The surface this binder covers is a patchwork of strands and loops on a luciferase-like domain-containing protein. It offers prolines and other hydrophobic side chains to rest against, alongside a polar stretch of asparagine, serine and aspartate.

Here is the target: MTRAFRFGVNMITNGDRSAAIAKVRRAEELGYDVILVPDHLGMPAPFPWLSLAAEHTSRVRLGTFVLNAGFWNPVLLARDVFTLNTFAQGRLELGLGAGYVREEFEEAGLAWPRPGERVTHLTDVVHRMRAEAAKLGQSLRIVVGGNGDRVLRLAAGHADTVAFAGLRTTPPGSAQPMEFITWDELGERVEFVRKAADGRDYESNLLVQNVSDATDSAPDVPAMLGGTHEEIAAKVRTLRDRYGITYLTVLEPNLESFAPVIKLLREQ

We start from this 82-residue minibinder: GKLKIYVVVLRDIYANAARQSGVKDPEEIERIFKEGLRKHGLDPSAKTVEMSEEEIRKLHSSLPPEAQPWLEQFVNLLKFAL

A model of the two together, with the target as the first chain:
């Protein structure tokens, strides 16, 4: 069974109010289905920003991609989430991750938990959001994103959308903190989730780190889409047909450059 | 340390930022970007370059201010995604 494509854009700019309004309206005009914000210190706070976006859009869904569960008390988070979802008339999608930037925890005055503790806290947040949604009679899409076994197992069991990061952490001491996964590694991660889901239905997402008109100067990995619009659309169809990925998120720098690909994919 | 960065990613991010900010000639910003790489002794035709965070900030500051609003977010993305 093939799901229809969905396209998201993760907004990373610090622009002023008028720039933010113009950009969310532009994303809606260009045919994006979901407008998203990350949760990193030095970027706008997710919930105030999403409240502004909700006021100035009418059809797009809105969400986090992804909220650092470690920054949030689950009870207080539920208050923010469901207040926003009410204001957005049910358009909220809550993307959650375990948190992976030690420096941000330290800047916030928070202890840096062990990796297992971070995933345990993420699990608690997911369960709290489900319980509160049921209590309030609200619908809330929950997206869980990552690459590691524990996060993806949690996503397979409980998320509406499993978001594949397209990246893995490198060993301690490596010059690069993250590396792109290969097409074979994506296939293995997709299969891991399918087995863990044990027949449960879910949407699959991939974060695309760059969309380029260049063909030969970037690595051939899932998170890098290069070529003509037609070549990029073909790669996106391969992501659907071979990997079951029907929801793609691009970063804000690609807002305009990916839009023609969205049009091509909707014509099919 | 220095990060290994795909040149096409840097090019696309800066050029797209300029386009999104309404800069009249985003292709000129791409040209200025490539000239900036050369001024820092880096080959704009290479697949990758190695740049410290300081070198990335210097390159960024050589662009028009309209193309600069993503610096800290961009630096963090390069450190943690690429």
């Amino acid at each position: 069974m093939t799901r229809a494509f969905r396209f998201g854009v993760n907004m990373i700019t610090n622009g002023d109010r008028s720039a933010a309004i113009a950009k969310v309206r532009r994303a809606e005009e260009l045919g994006y289905d979901v407008i998203l914000v990350p949760d990193h210190l030095g970027m706008p706070a997710p919930f105030p920003w999403l409240s502004l976006a909700a006021e100035h859009t009418s059809r797009v869904r809105l969400g986090t991609f992804v909220l650092n569960a470690g920054f949030w008390n689950p009870v207080l988070l539920a208050r923010d989430v469901f207040t926003l979802n009410t204001f957005a008339q049910g358009r909220l999608e809550l993307g959650l991750g375990a948190g992976y930037v030690r420096e941000e925890f330290e800047e916030a005055g928070l202890a840096w938990p062990r990796p297992g503790e971070r995933v345990t806290h993420l699990t608690d947040v997911v369960h709290r959001m489900r319980a509160e949604a049921a209590k309030l009679g609200q619908s809330l899409r929950i997206v869980v994103g990552g690459n590691g076994d524990r996060v993806l197992r949690l996503a397979a069991g409980h998320a509406d959308t499993v978001a594949f990061a397209g990246l893995r952490t490198t060993p301690p001491g490596s010059a690069q903190p993250m590396e792109f996964i290969t097409w074979d590694e994506l296939g293995e991660r997709v299969e891991f989730v399918r087995k863990a889901a044990d027949g449960r239905d879910y949407e699959s997402n991939l974060l695309v780190q760059n969309v380029s008109d260049a063909t030969d100067s970037a690595p051939d990995v899932p998170a890098m889409l290069g070529g003509t619009h037609e070549e990029i659309a073909a790669k996106v169809r391969t992501l659907r047909d071979r990997y079951g990925i029907t929801y793609l998120t691009v970063l804000e720098p690609n807002l305009e450059s990916f839009a023609p690909v969205i049009k091509l994919l909707r014509e099919q | 340390g220095k990060l290994k960065i795909y040149v096409v990613v840097l090019r696309d991010i800066y050029a797209n930022a300029a386009r999104q900010s309404g800069v009249k000639d985003p292709e000129e910003i791409e040209r200025i970007f490539k000239e900036g790489l050369r001024k820092h002794g880096l080959d704009p035709s290479a697949k990758t370059v190695e740049m410290s965070e300081e070198e990335i900030r210097k390159l960024h500051s050589s662009l028009p201010p309209e193309a600069q609003p993503w610096l800290e977010q961009f630096v963090n993305l390069l450190k943690f995604a690429l």

The binder's first strand lays Y6 against target F180 and P219, its first helix faces the polar stretch at target N210, S212 and D213, and its fourth helix reaches target I12, T13 and P253. All structures and binding effects here are computed, and none has been checked by experiment. Each mutant is made from, and compared with, the best design so far, which we call the reference.

## W70→M

With W70→M, predicted affinity is about the same, so we keep the starting design. This fourth-helix tryptophan lies against target T13, E252 and P253, while methionine retains only P253. The wider reach of the ring appears to add little.

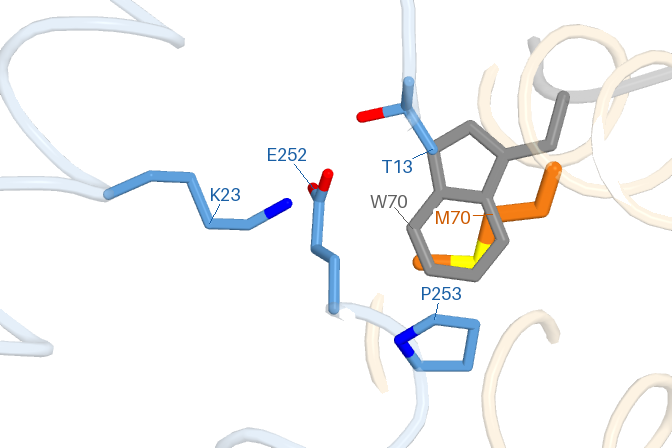
W70→M, with the old side chain in gray, the new one in orange, and target T13, K23, E252 and P253 in blue. In every panel, a dashed line is a polar contact in that particular model; the description keeps to bonds found in a majority of the models.

## K47→R

The replacement K47→R comes out behind in the prediction and is dropped. From its binder loop, lysine only grazes target S217. Arginine keeps the charge and adds a hydrogen bond to the backbone of target A218, so the contacts do not explain the setback.

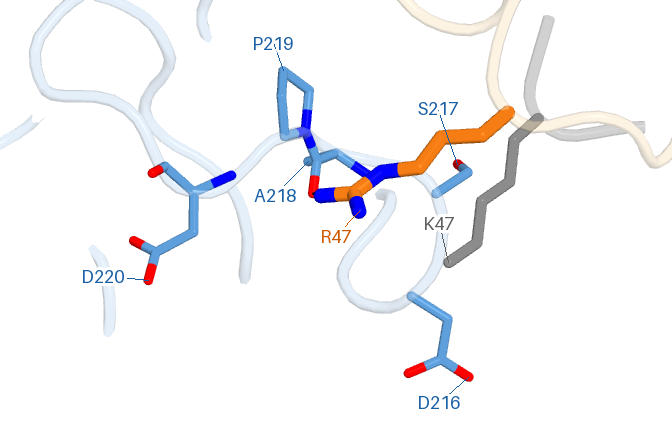
K47→R beside the target stretch from D216 to D220.

## K47→H

At the same position, K47→H also scores below the reference. The model cannot place this mutant reliably, leaving no new contacts to examine. Lysine stays, preferred to both alternatives despite its marginal contact.

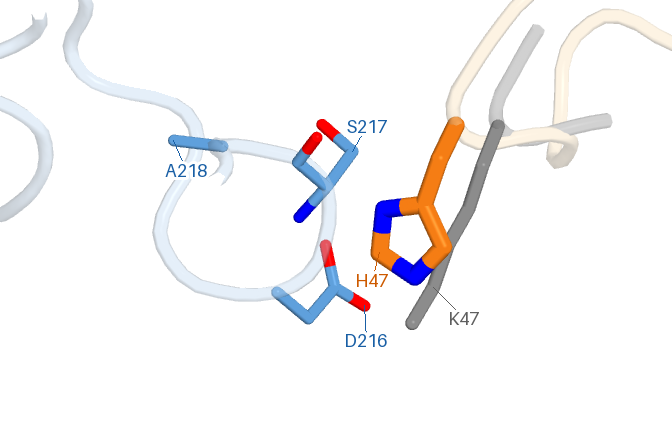
K47→H with target D216, S217 and A218.

## V8→Y

The mutant V8→Y is expected to be a far weaker binder. Valine, in the first helix, rests on target A218, and with tyrosine the binding arrangement becomes uncertain. We keep valine, and can infer that there is little room for a large ring against this target loop.

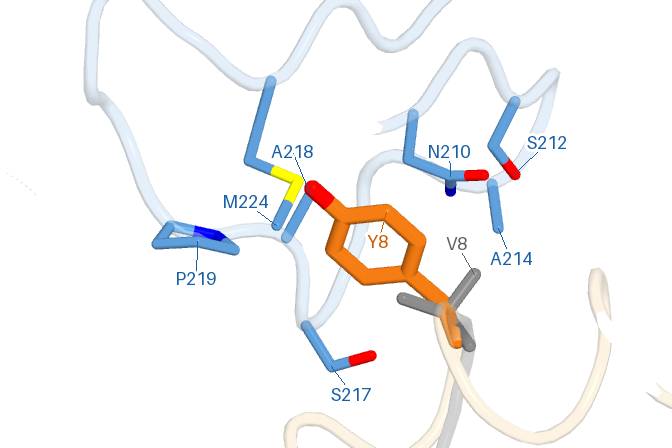
V8→Y among target N210, S212, S217, A218 and P219.

## Y6→K

When we make Y6→K, the modelled interaction gets much weaker. The tyrosine covers target F180 and P219, whereas the lysine mutant has no dependable placement. A flexible, charged chain is probably a poor substitute for a flat ring on this hydrophobic patch, and the reference stands.

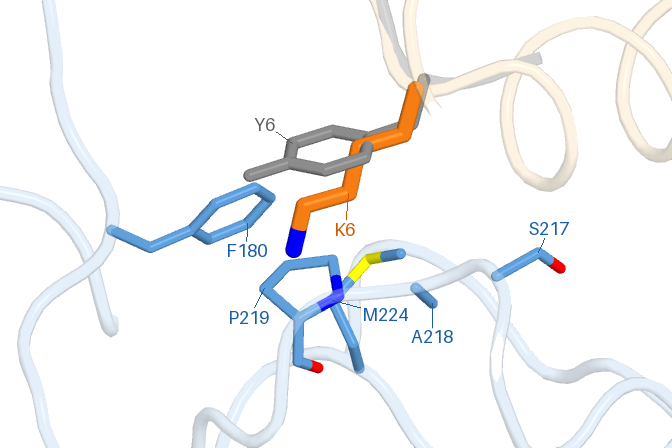
Y6→K, overlaid on the reference pose, with target F180, P219 and M224.

## D12→I

Predicted affinity is far lower for D12→I, which we set aside. From the first helix, aspartate hydrogen-bonds to target N210 and S212, despite the like charge of target D213 nearby. Isoleucine's side chain cannot form those bonds, which may be why no convincing complex emerges.

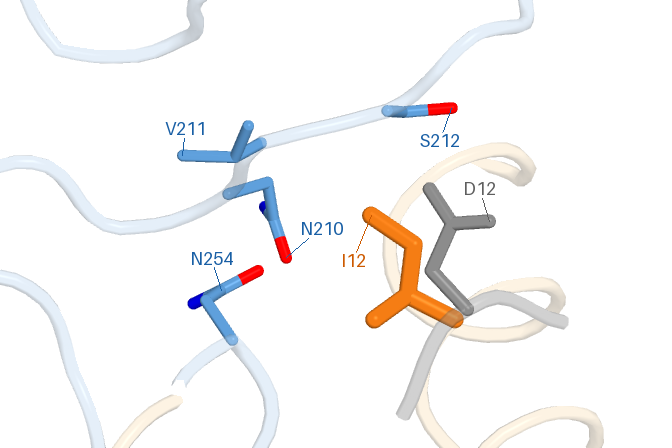
D12→I facing target N210, V211, S212 and N254.

## V8→L/R11→Y

The pair V8→L/R11→Y scores far below the reference, and neither replacement is kept. Valine sits on target A218, while arginine hydrogen-bonds to target S212 and forms a salt bridge with target D213. The mutant's placement is unresolved. Crowding or the lost charge pairing could be responsible, and we cannot separate them.

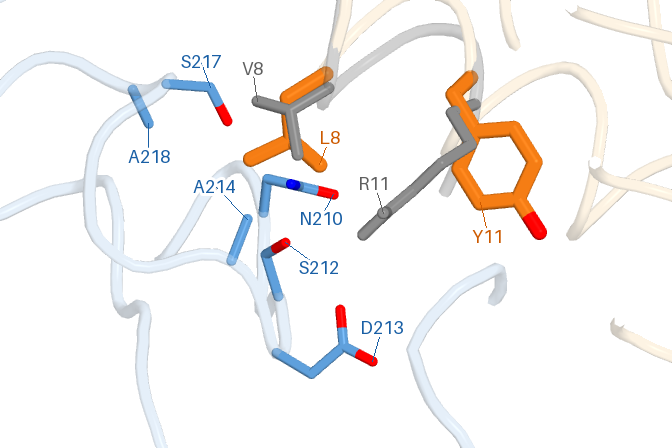
V8→L/R11→Y, superimposed on the reference pose, with target S212, D213 and A218.

## K4→T/H60→R

The pair K4→T/H60→R comes out ahead in the prediction and becomes the reference. In the first strand, threonine preserves lysine's backbone hydrogen bond to target Q176. Position 60, in the third helix, has no consistent target contact before or after.

What changes is how the binder sits. Its R19 gains a salt bridge with target D213, its F74 meets target F180, and its D12 settles against target N210. In exchange, binder V9 leaves target M224, binder Q73 leaves target T13, and binder R11 loses its hydrogen bond to target S212. The shift may explain the gain, but neither replacement can take the credit alone.

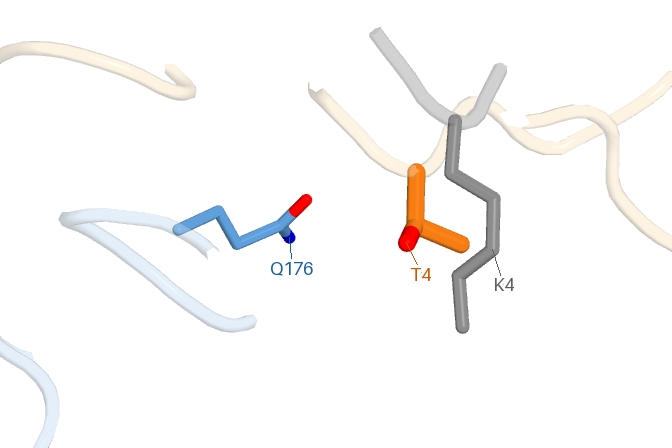
K4→T next to target Q176.

## Y6→E/V8→A

With Y6→E/V8→A, the modelled interaction becomes far weaker, so the reference holds. Tyrosine now covers target F180, P219 and M224, and valine meets target S217 and A218. The mutant cannot be positioned with confidence. Putting a charge on a hydrophobic patch while shrinking a neighbor plausibly undermines that packing, though each replacement's share is unknown.

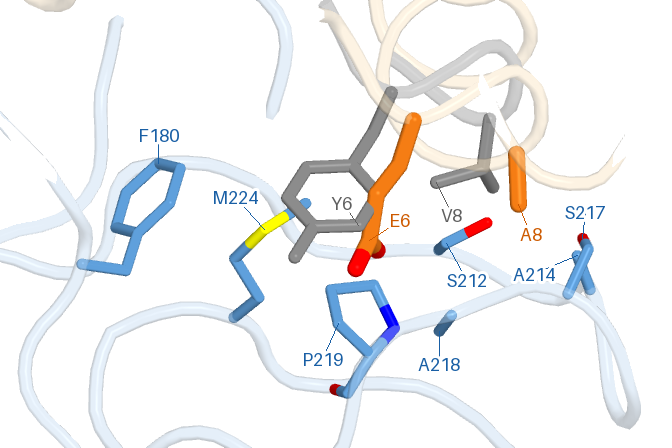
Y6→E/V8→A, laid onto the reference pose, with target F180, S217, A218, P219 and M224.

## D12→H

The replacement D12→H falls far behind in the prediction, and aspartate stays. Histidine keeps the hydrogen bond to target N210 but trades target S212 for bonds to target N254 and the backbone of P253. Elsewhere, despite some new contacts, binder R19 loses target D213, binder F74 loses target F180, and binder V8 loses target S217. Together with the isoleucine result, this suggests that the site favors a small polar group spanning target N210 and S212.

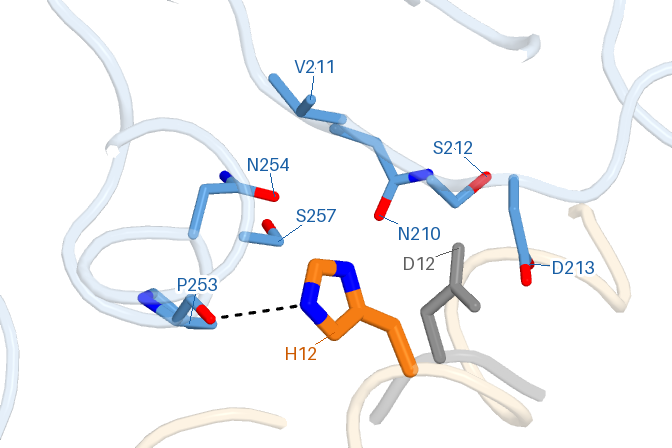
D12→H with target N210, S212, D213, P253 and N254.

## L3→T/V8→K

We expect a much weaker binder from L3→T/V8→K, and carry neither replacement forward. In the reference, the first-strand leucine leans on target Q176 and the valine on target S217 and A218. The mutant gives no trustworthy arrangement. Every mutant lacking this valine has fared badly, although only V8→Y isolates the position.

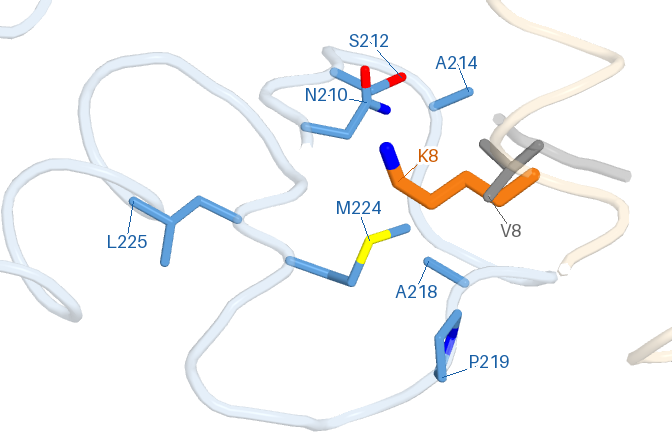
V8→K near target N210, S212, A218, P219 and M224.

## K79→V

For K79→V, predicted affinity is lower, and we retain lysine. That fourth-helix lysine merely brushes target P177 and M178. Valine presses against P177, while binder R11 gains target A214 and binder A81 gains target M178. These added contacts leave the decline unexplained.

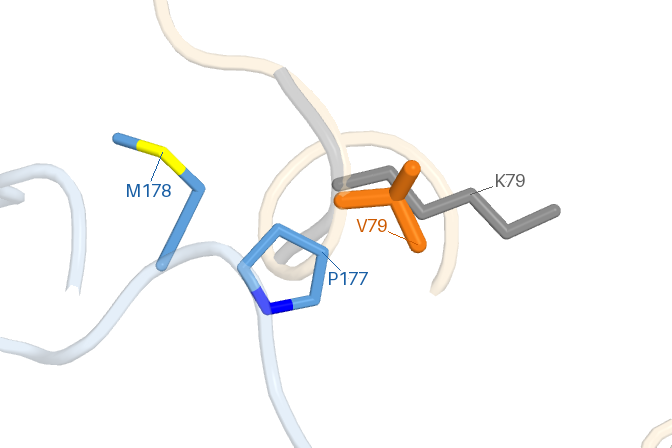
K79→V alongside target P177 and M178.

## L82→F

The mutant L82→F scores about level with the reference and is not adopted. At the binder's C terminus, leucine only skims target Y100, G146, N147 and A165. Phenylalanine nestles among target F65, V66, G145, A163, A165 and L207, and its backbone hydrogen-bonds to target H40 and Y100. The ring seems suited to this largely nonpolar pocket, so the contacts do not tell us why nothing is gained.

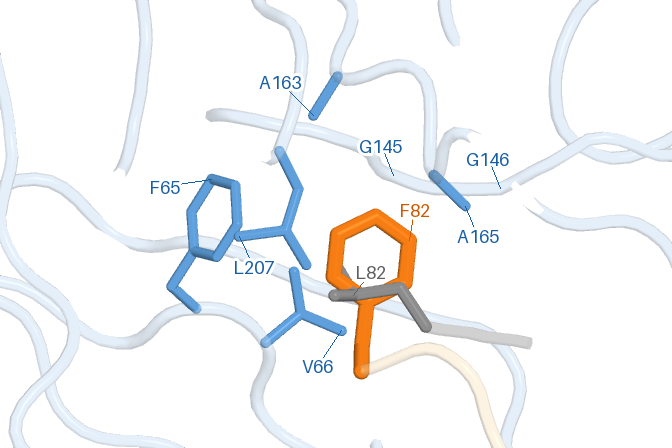
L82→F amid target F65, V66, G145, A163, A165 and L207.

## E66→S

After E66→S, the modelled interaction is essentially unchanged, and the reference remains. Either fourth-helix side chain scarcely reaches target T13, as befits a peripheral position. Binder L77 gains target F180, while binder R19 loses its salt bridge and binder D12 its packing against target N210, with no clear net effect.

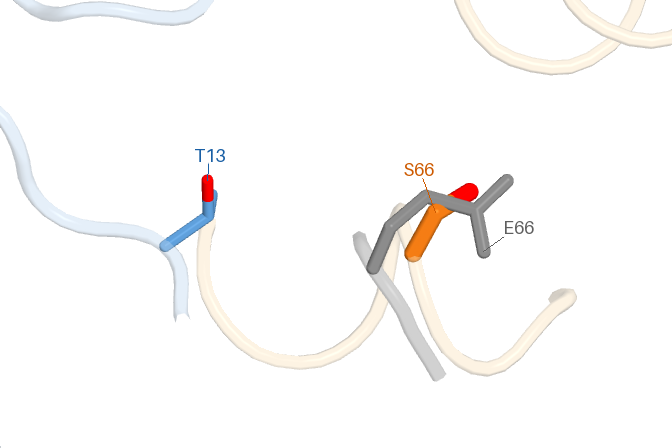
E66→S and target T13.

## L77→A

The replacement L77→A scores above the reference, and we carry it forward. Leucine, in the fourth helix, presses on polar target Q209, while alanine only lightly meets target L167, M178 and Q209. Binder D12 also stops packing against target N210. Less contact is thus favored here, perhaps because a small, helix-friendly residue relieves crowding.

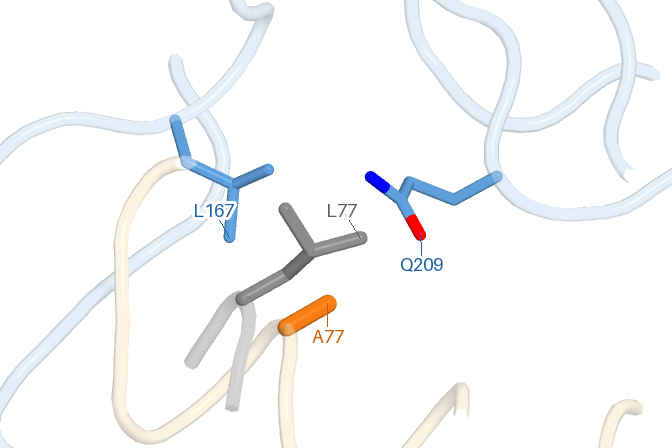
L77→A opposite target L167 and Q209.

## N16→F

Adding N16→F gives a higher predicted affinity, and this mutant becomes the reference. Asparagine, in the first helix, hardly reaches target P253, whereas phenylalanine lies against it. Binder L82 also settles onto target A165. Aromatic rings pair well with proline, which is a likely source of the gain.

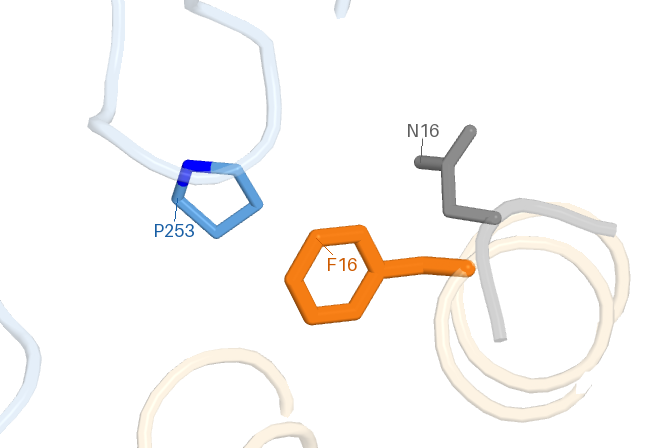
N16→F with target P253.

## What this target wants

The best design overall carries K4→T/N16→F/H60→R/L77→A. It has a confidently modelled interface and is expected to be a far stronger binder than the start.

Its sequence is: GKLTIYVVVLRDIYAFAARQSGVKDPEEIERIFKEGLRKHGLDPSAKTVEMSEEEIRKLRSSLPPEAQPWLEQFVNALKFAL

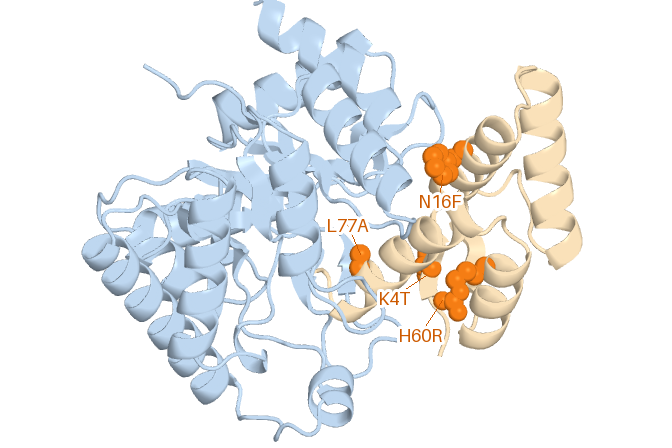
The whole final complex, with the target in pale blue, the binder in pale orange, and side chains that differ from the start as orange spheres.

The predictions favor a binder anchored by its first strand and first helix. That means an aromatic ring at position 6 over target F180, P219 and M224, a compact valine at 8 against target S217 and A218, and an aspartate at 12 bonding to target N210 and S212. An aromatic ring at 16 suits target P253. Arginine at 11 complements target D213, though it is never varied alone, and threonine at 4 and arginine at 60 are supported only as a pair.

The binder's fourth helix supplies further hydrophobic contact, with W70 on target P253, F74 and L78 on target F180, and F80 on target Y100 and V101. Here the predictions prefer a small alanine at 77, and tolerate methionine at 70 or phenylalanine at the terminal position 82. They argue against a charge at 6, a bulky ring at 8, and giving up the aspartate at 12. They also favor leaving the lysines at 47 and 79, where added contacts do not translate into stronger predicted binding.